# Nanobody mutations against a Maribacter DUF4251 protein

The target was a DUF4251 domain-containing protein from Maribacter sp.

Target sequence: MLFKKTLLVYLLMGFVTIGNAQSKAERKKEKAEKALAAYNEFKSLVDSGSYIFKADWVTTAKGRSINIQSGNYHLKVEDGKAEGSLPYFGVSQSAGYGQAAGIAFNADTRDYKVKYNDKKRRATINMNIDAKDEKLQIIMNASAGGSSISVSSSRRNSIRYNGMITKL

Starting nanobody, numbered sequentially along the chain: QVQLQESGGGLVQAGGSLRLSCAASGSSARLKRSGWYRQAPGKQRELLASINLDGDTNYADSVKDRFTISRDNAKNTVYLQINSLKPEDTAVYYCNSLIRTSENEAELYWGQGTQVTVSS

Structure prediction before any mutation:
């Protein structure tokens, strides 16, 4: 009887101490689990091959950043095709500057490739697109928390966009 | 090196059926998402059906009642069962797949196509 009562007291004191340590460790564990769950959802989205990047900011080759959130600018990837509507700010290297102010396309992708970095919870997505008057290379650095697209063009200076990838 | 190869096309009478196969060759590649497409002469390539790793499927309305996409992950193969074929189904049929080629990499591959010809 005394041994059982002594054991119960140690268990109760152990619960209080464990409870405080578990409270701090539990908050850390919950943050890590949410981050991992968000990353796993993000990987599933990228693996589906069907997603939309919504552009919030554009950064020109000279480093100027412009808020473009209100313009509904995007890059949609679906079933091996890419459809995009992105504003362009910069110097065109070929004919068509001023006539085609934005970057627009709806075409099959070429050389579409994904590299995952599980440690950093990011993906790098590469694709080539033959648009009407230019060849585009798109490199996307994407994550659950934010994504960027670098667009290289055969006819204009490179440009970068920041935004988010979501479900279609 | 990974390649996709379609097979199972051919000549078939109207009302007939074919089973198209799309097999990944090469290393131990794993299919993530796959789609079946067709391209008739003078038309753009159209999506018919898609299937993801979990087995969820989508179909174009024009073929929803007649075509069935399925996958066999052990064989790295995607199938398209095409039933109740009509002359307007005559086309080259293509598959594509987003294929995991290494622990951290995936790449989109297209097959070379298989001809389906439906006679009346």

All structures and effects on binding reported here were computed, and none was measured in an experiment.

## Mutant 1

Changing lysine 32 to leucine in CDR1 and asparagine 104 to threonine in CDR3 made the nanobody more likely to bind, by the model. Leu32 still lay against target Asp47 but gave up the lysine's salt bridge, while Thr104 kept the backbone hydrogen bond to target Tyr116. Binder Leu108 also reached target Gly80. Neither mutation could be credited separately, and both were carried forward as the reference, the best design so far.

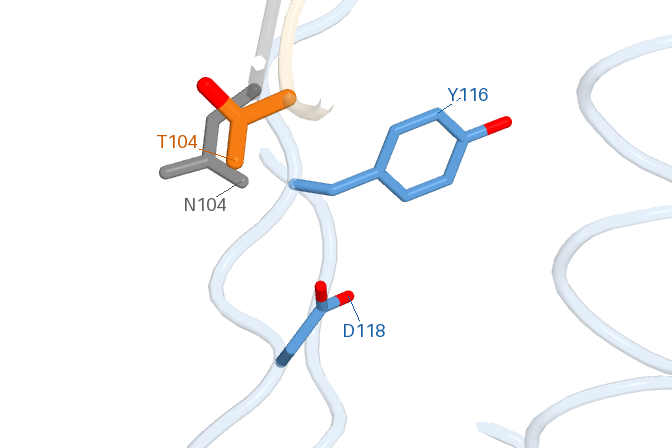
Asparagine 104 to threonine near target Tyr116 and Asp118, with the old side chain gray, the new one orange and target residues blue. Only one of the repeated predictions is pictured each time, with dashes for its possible hydrogen bonds; some don't hold up in repeat predictions, and the text doesn't count them.

## Mutant 2

With alanine 106 to valine in CDR3, the model judged binding more likely, and this mutant became the reference. The backbone hydrogen bond to target Val114 persisted, and binder Leu98 lost contact with target Asp47. No new contact explained the gain, although valine's preference for extended conformations may have suited pairing with the target strand.

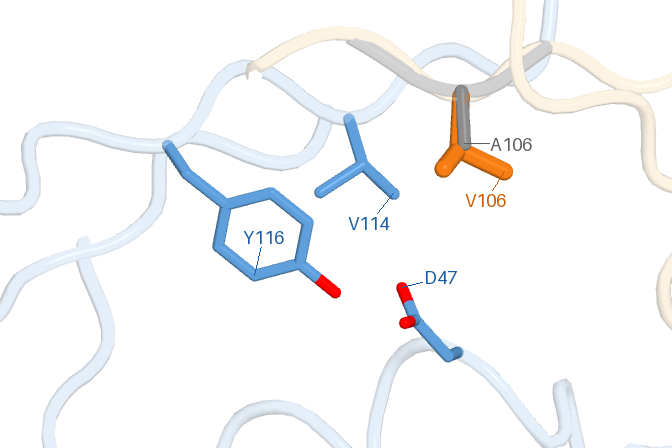
Alanine 106 to valine, with target Asp47, Val114 and Tyr116.

## Mutant 3

Arginine 100 to serine and valine 106 to isoleucine, both in CDR3, lowered the predicted likelihood of binding and were not kept. Ser100 lost the arginine's salt bridge to target Asp47 and found no stable replacement. Ile106 retained its backbone bond and added contacts with target Asp47, Val114 and Tyr116, which apparently did not compensate.

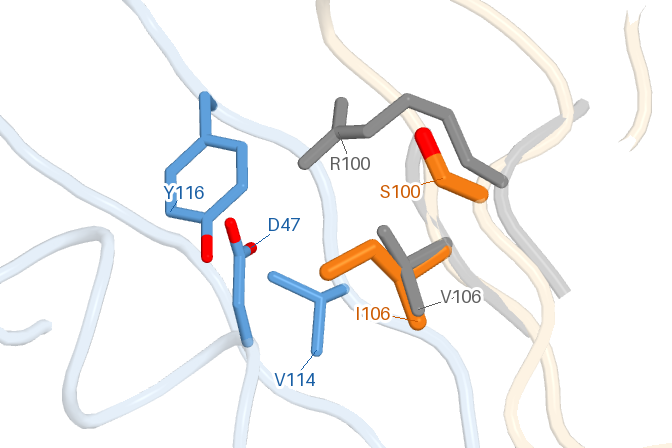
Arginine 100 to serine and valine 106 to isoleucine, with target Asp47, Val114 and Tyr116.

## Mutant 4

Leucine 32 to serine left the nanobody less likely to bind, by the model. Serine traded packing against target Asp47 for a hydrogen bond to its backbone, and binder Glu107 gained a salt bridge to target Lys113. Leucine's larger nonpolar surface was probably worth more than these polar contacts, and it was retained.

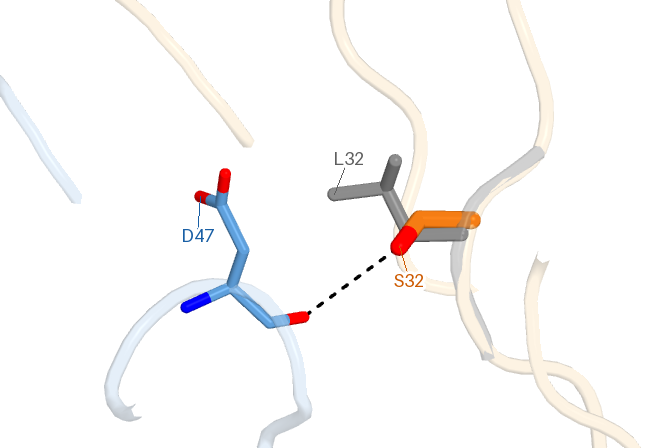
Leucine 32 to serine beside target Asp47.

## Mutant 5

The model rated a mutant combining arginine 33 to lysine in CDR1 with leucine 108 to phenylalanine in CDR3 as more likely to bind. Lys33 preserved the salt bridge to target Asp79 and also packed against it. Phe108 kept the leucine's contacts with target Gly80 and Tyr112, including the backbone bond to Tyr112, and extended to Asp79.

In the binder framework, Tyr37 and Leu47 lost their contacts with Asp79, and Arg45 came near the like-charged target Lys81. Closer packing around Asp79 by the new pair may have outweighed these costs. Both mutations entered the reference.

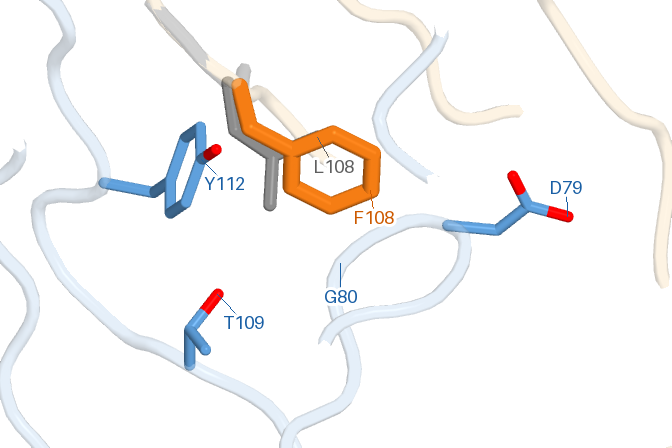
Leucine 108 to phenylalanine, with target Asp79, Gly80, Thr109 and Tyr112.

## Mutant 6

Valine 106 to isoleucine, made alone, left the modelled likelihood of binding about the same, so valine stayed. Isoleucine again added contacts with target Asp47, Val114 and Tyr116, but binder Leu32 lost its contact with Asp47. This suggested that removing Arg100 had caused the decline in mutant 3, although the reference had since changed.

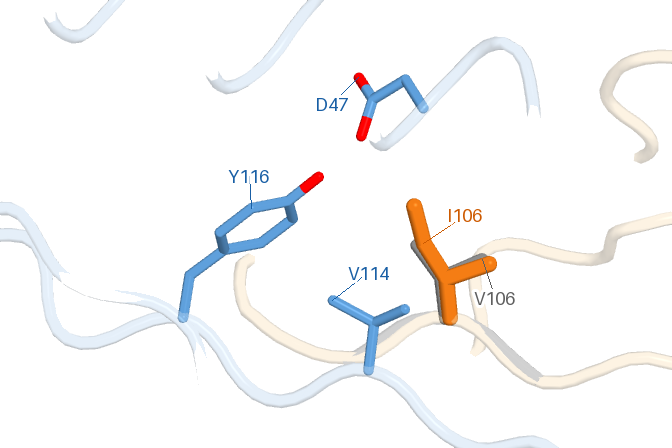
Valine 106 to isoleucine, with target Asp47, Val114 and Tyr116.

## Mutant 7

Binding became less likely, by the model, with phenylalanine 108 to methionine, which was dropped. Met108 held on to target Gly80 and Tyr112 but no longer reached Asp79. Binder Lys33 also stopped packing against Asp79, while Tyr37 regained its hydrogen bond to that residue's backbone. A flexible chain seemed to fill this site less well than a flat ring.

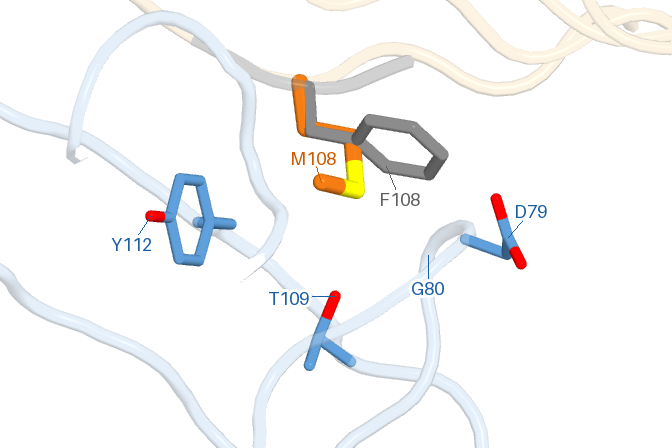
Phenylalanine 108 to methionine, with target Asp79, Gly80, Thr109 and Tyr112.

## Mutant 8

Glutamate 107 to aspartate with phenylalanine 108 to tyrosine, both in CDR3, made predicted binding far less likely. Asp107 added a salt bridge to target Lys113, and Tyr108 formed a hydrogen bond to the backbone of target Gly80 but lost contact with Asp79. Binder Lys33 and Glu105 stopped packing against target Asp79 and Lys113, respectively. Further hydrogen bonds, from binder Lys33 and Tyr37, did not rescue the mutant, and neither mutation was kept.

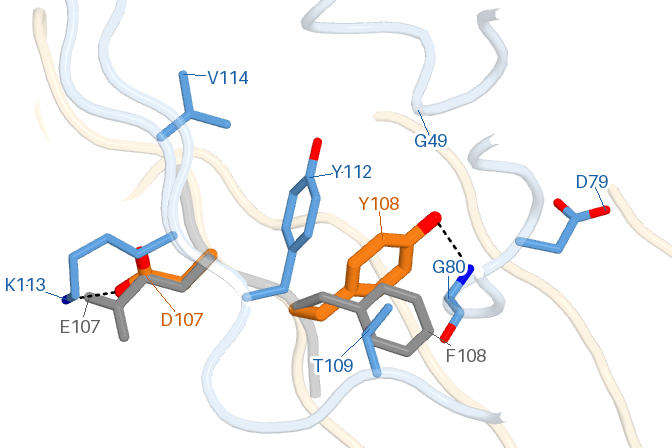
Glutamate 107 to aspartate and phenylalanine 108 to tyrosine, with target residues including Asp79, Gly80, Tyr112 and Lys113.

## Mutant 9

After leucine 32 to phenylalanine, the nanobody was less likely to bind in the model, and the reference stood. The ring contacted target Asp47 as leucine had, but binder Thr104 no longer packed against target Tyr116. Together with the serine result, this suggested that a medium-sized aliphatic side chain fitted best.

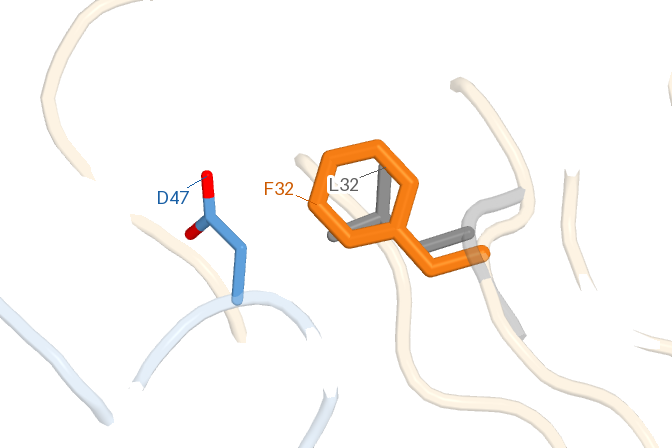
Leucine 32 to phenylalanine beside target Asp47.

## Mutant 10

Threonine 104 to aspartate made binding neither clearly more nor less likely, by the model, and was not adopted. Asp104 kept the packing and backbone bond with target Tyr116, and both it and binder Glu105 formed salt bridges to target Lys115. The cost of stripping water from these charges may have offset their attraction.

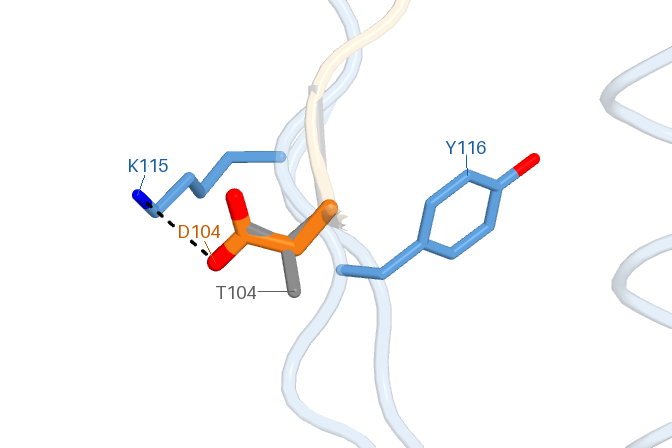
Threonine 104 to aspartate, with target Lys115 and Tyr116.

## Mutant 11

Arginine 100 to lysine was about as likely to bind as the reference, according to the model, so arginine remained. Lysine maintained the salt bridge to target Asp47, and binder Leu98 and Val106 gained contacts with target Asp47 and Val114, respectively. Either positive side chain appeared to serve.

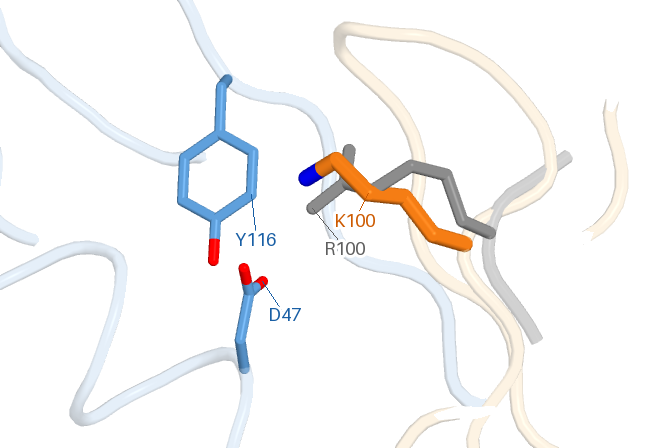
Arginine 100 to lysine, with target Asp47 and Tyr116.

## Mutant 12

Pairing asparagine 96 to glutamine with valine 106 to isoleucine, both in CDR3, gave a mutant far less likely to bind, by the model, and it was discarded. Asn96 had only grazed target Asp79, whereas Gln96 hydrogen-bonded to its backbone. Ile106 made the same contacts as before. Binder Lys33 lost its packing on Asp79, and Arg45 lost a salt bridge to target Asp108. Because isoleucine alone had been neutral, the longer glutamine was the probable cause, perhaps by crowding the Asp79 loop.

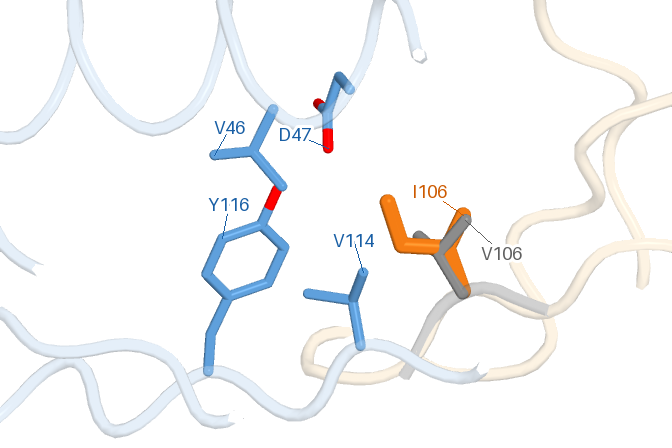
Valine 106 to isoleucine, with target Val46, Asp47, Val114 and Tyr116.

## Mutant 13

The computed likelihood of binding hardly moved with threonine 104 to aspartate plus glutamate 105 to lysine in CDR3, and neither was carried forward. Asp104 formed a salt bridge to target Lys115 and kept its backbone bond to Tyr116, though not the packing. Lys105 gave up the glutamate's contact and salt bridge with target Lys113 and lay against Lys115 instead. That bridge therefore seemed dispensable, at least with Asp104 present.

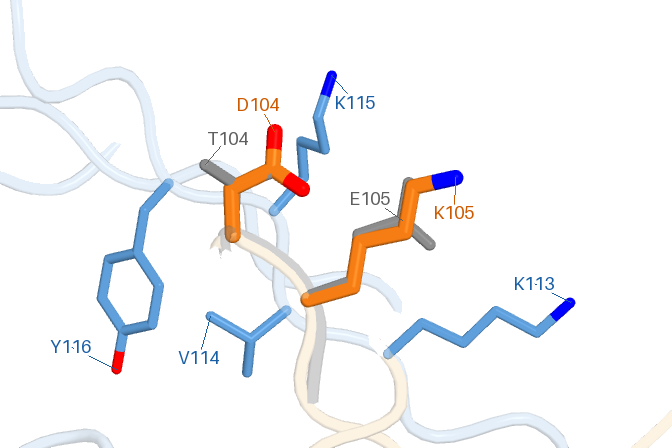
Threonine 104 to aspartate and glutamate 105 to lysine, with target Lys113, Val114, Lys115 and Tyr116.

## Mutant 14

Lysine 33 to glycine made the nanobody far less likely to bind, by the model, and lysine was retained. Removing the side chain eliminated both the salt bridge and the packing with target Asp79. Binder Tyr37 recovered its hydrogen bond to the Asp79 backbone, but this was apparently a poor substitute. Glycine may also have loosened CDR1.

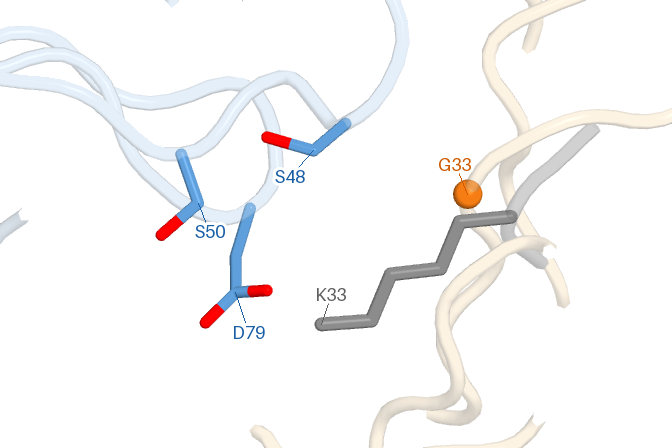
Lysine 33 to glycine, with target Ser48, Ser50 and Asp79.

## Mutant 15

The model found binding less likely when glutamate 105 to tyrosine accompanied glutamate 107 to aspartate, so the reference was unchanged. Tyr105 lay against target Lys113 and Lys115 without the former salt bridge to Lys113, while Asp107 kept the glutamate's contact with Lys113. Binder Thr104 lost its packing on target Tyr116. The two mutations' effects could not be separated, and mutant 13 argued against blaming the lost bridge alone.

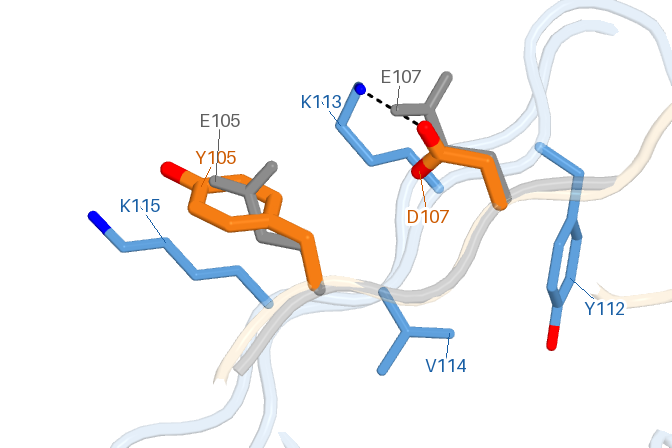
Glutamate 105 to tyrosine and glutamate 107 to aspartate, with target Tyr112, Lys113, Val114 and Lys115.

## Mutant 16

With leucine 98 to valine and glutamate 105 to proline in CDR3, the mutant was far less likely to bind, by the model, and was set aside. Leu98 had rested against target Gly49 and Tyr112, and Glu105 had paired with Lys113. The mutant could not be placed reliably on the target, so its contacts were unknown. Proline may have distorted the segment that pairs with the target strand, or valine may have been too short.

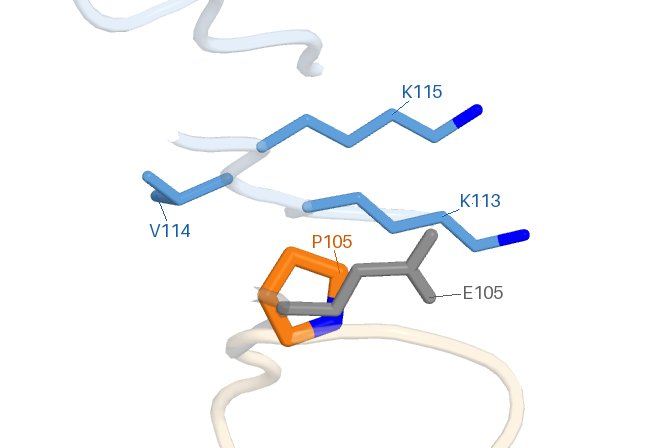
Glutamate 105 to proline, with target Lys113, Val114 and Lys115.

## Mutant 17

Threonine 104 to arginine with phenylalanine 108 to tyrosine made modelled binding far less likely and was not kept. Arg104 preserved the backbone bond to target Tyr116 but lost the packing. Tyr108 retained the phenylalanine's contacts and again hydrogen-bonded to the backbone of target Gly80, while binder Lys33 again stopped packing against target Asp79. Two large declines with Tyr108 suggested that its hydroxyl was poorly accommodated, although tyrosine was never tested alone.

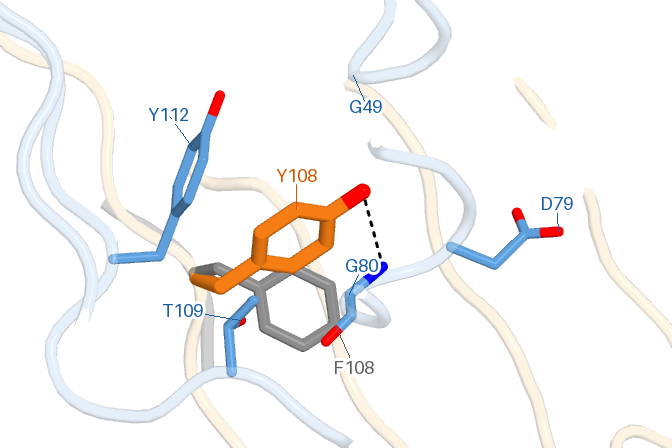
Phenylalanine 108 to tyrosine, with target Gly49, Asp79, Gly80, Thr109 and Tyr112.

## Final design and target preferences

Mutant 5 was the best design overall, carrying Leu32, Lys33, Thr104, Val106 and Phe108. By the model, it was far more likely to bind than the starting nanobody, and its interface was predicted with confidence.

Final sequence: QVQLQESGGGLVQAGGSLRLSCAASGSSARLLKSGWYRQAPGKQRELLASINLDGDTNYADSVKDRFTISRDNAKNTVYLQINSLKPEDTAVYYCNSLIRTSETEVEFYWGQGTQVTVSS

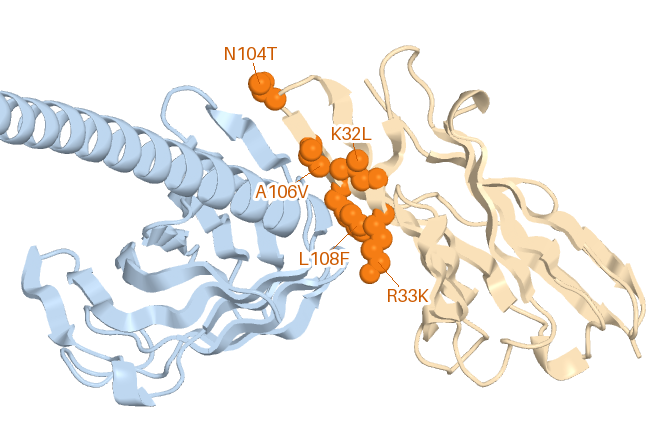
The final complex, with the target pale blue, the binder pale orange and side chains that differ from the start as orange spheres.

The predictions favored a CDR3 whose residues 104, 106 and 108 paired backbone to backbone with target Tyr116, Val114 and Tyr112. Along this segment, they favored valine or isoleucine at 106 and phenylalanine at 108, against target Asp79, Gly80 and Tyr112. Position 104 accepted threonine or aspartate. They also favored positive side chains facing two target aspartates, with lysine at 33 for Asp79 and arginine or lysine at 100 for Asp47, and leucine at 32 beside Asp47.

The predictions disfavored glycine at 33, serine or phenylalanine at 32, methionine at 108 and probably serine at 100 and glutamine at 96. Tyrosine at 108, proline or tyrosine at 105, aspartate at 107, arginine at 104 and valine at 98 were suspect, but appeared only in double mutants. Extra salt bridges to the target's lysines, or extra hydrogen bonds around its Asp79 loop, brought no evident predicted gain.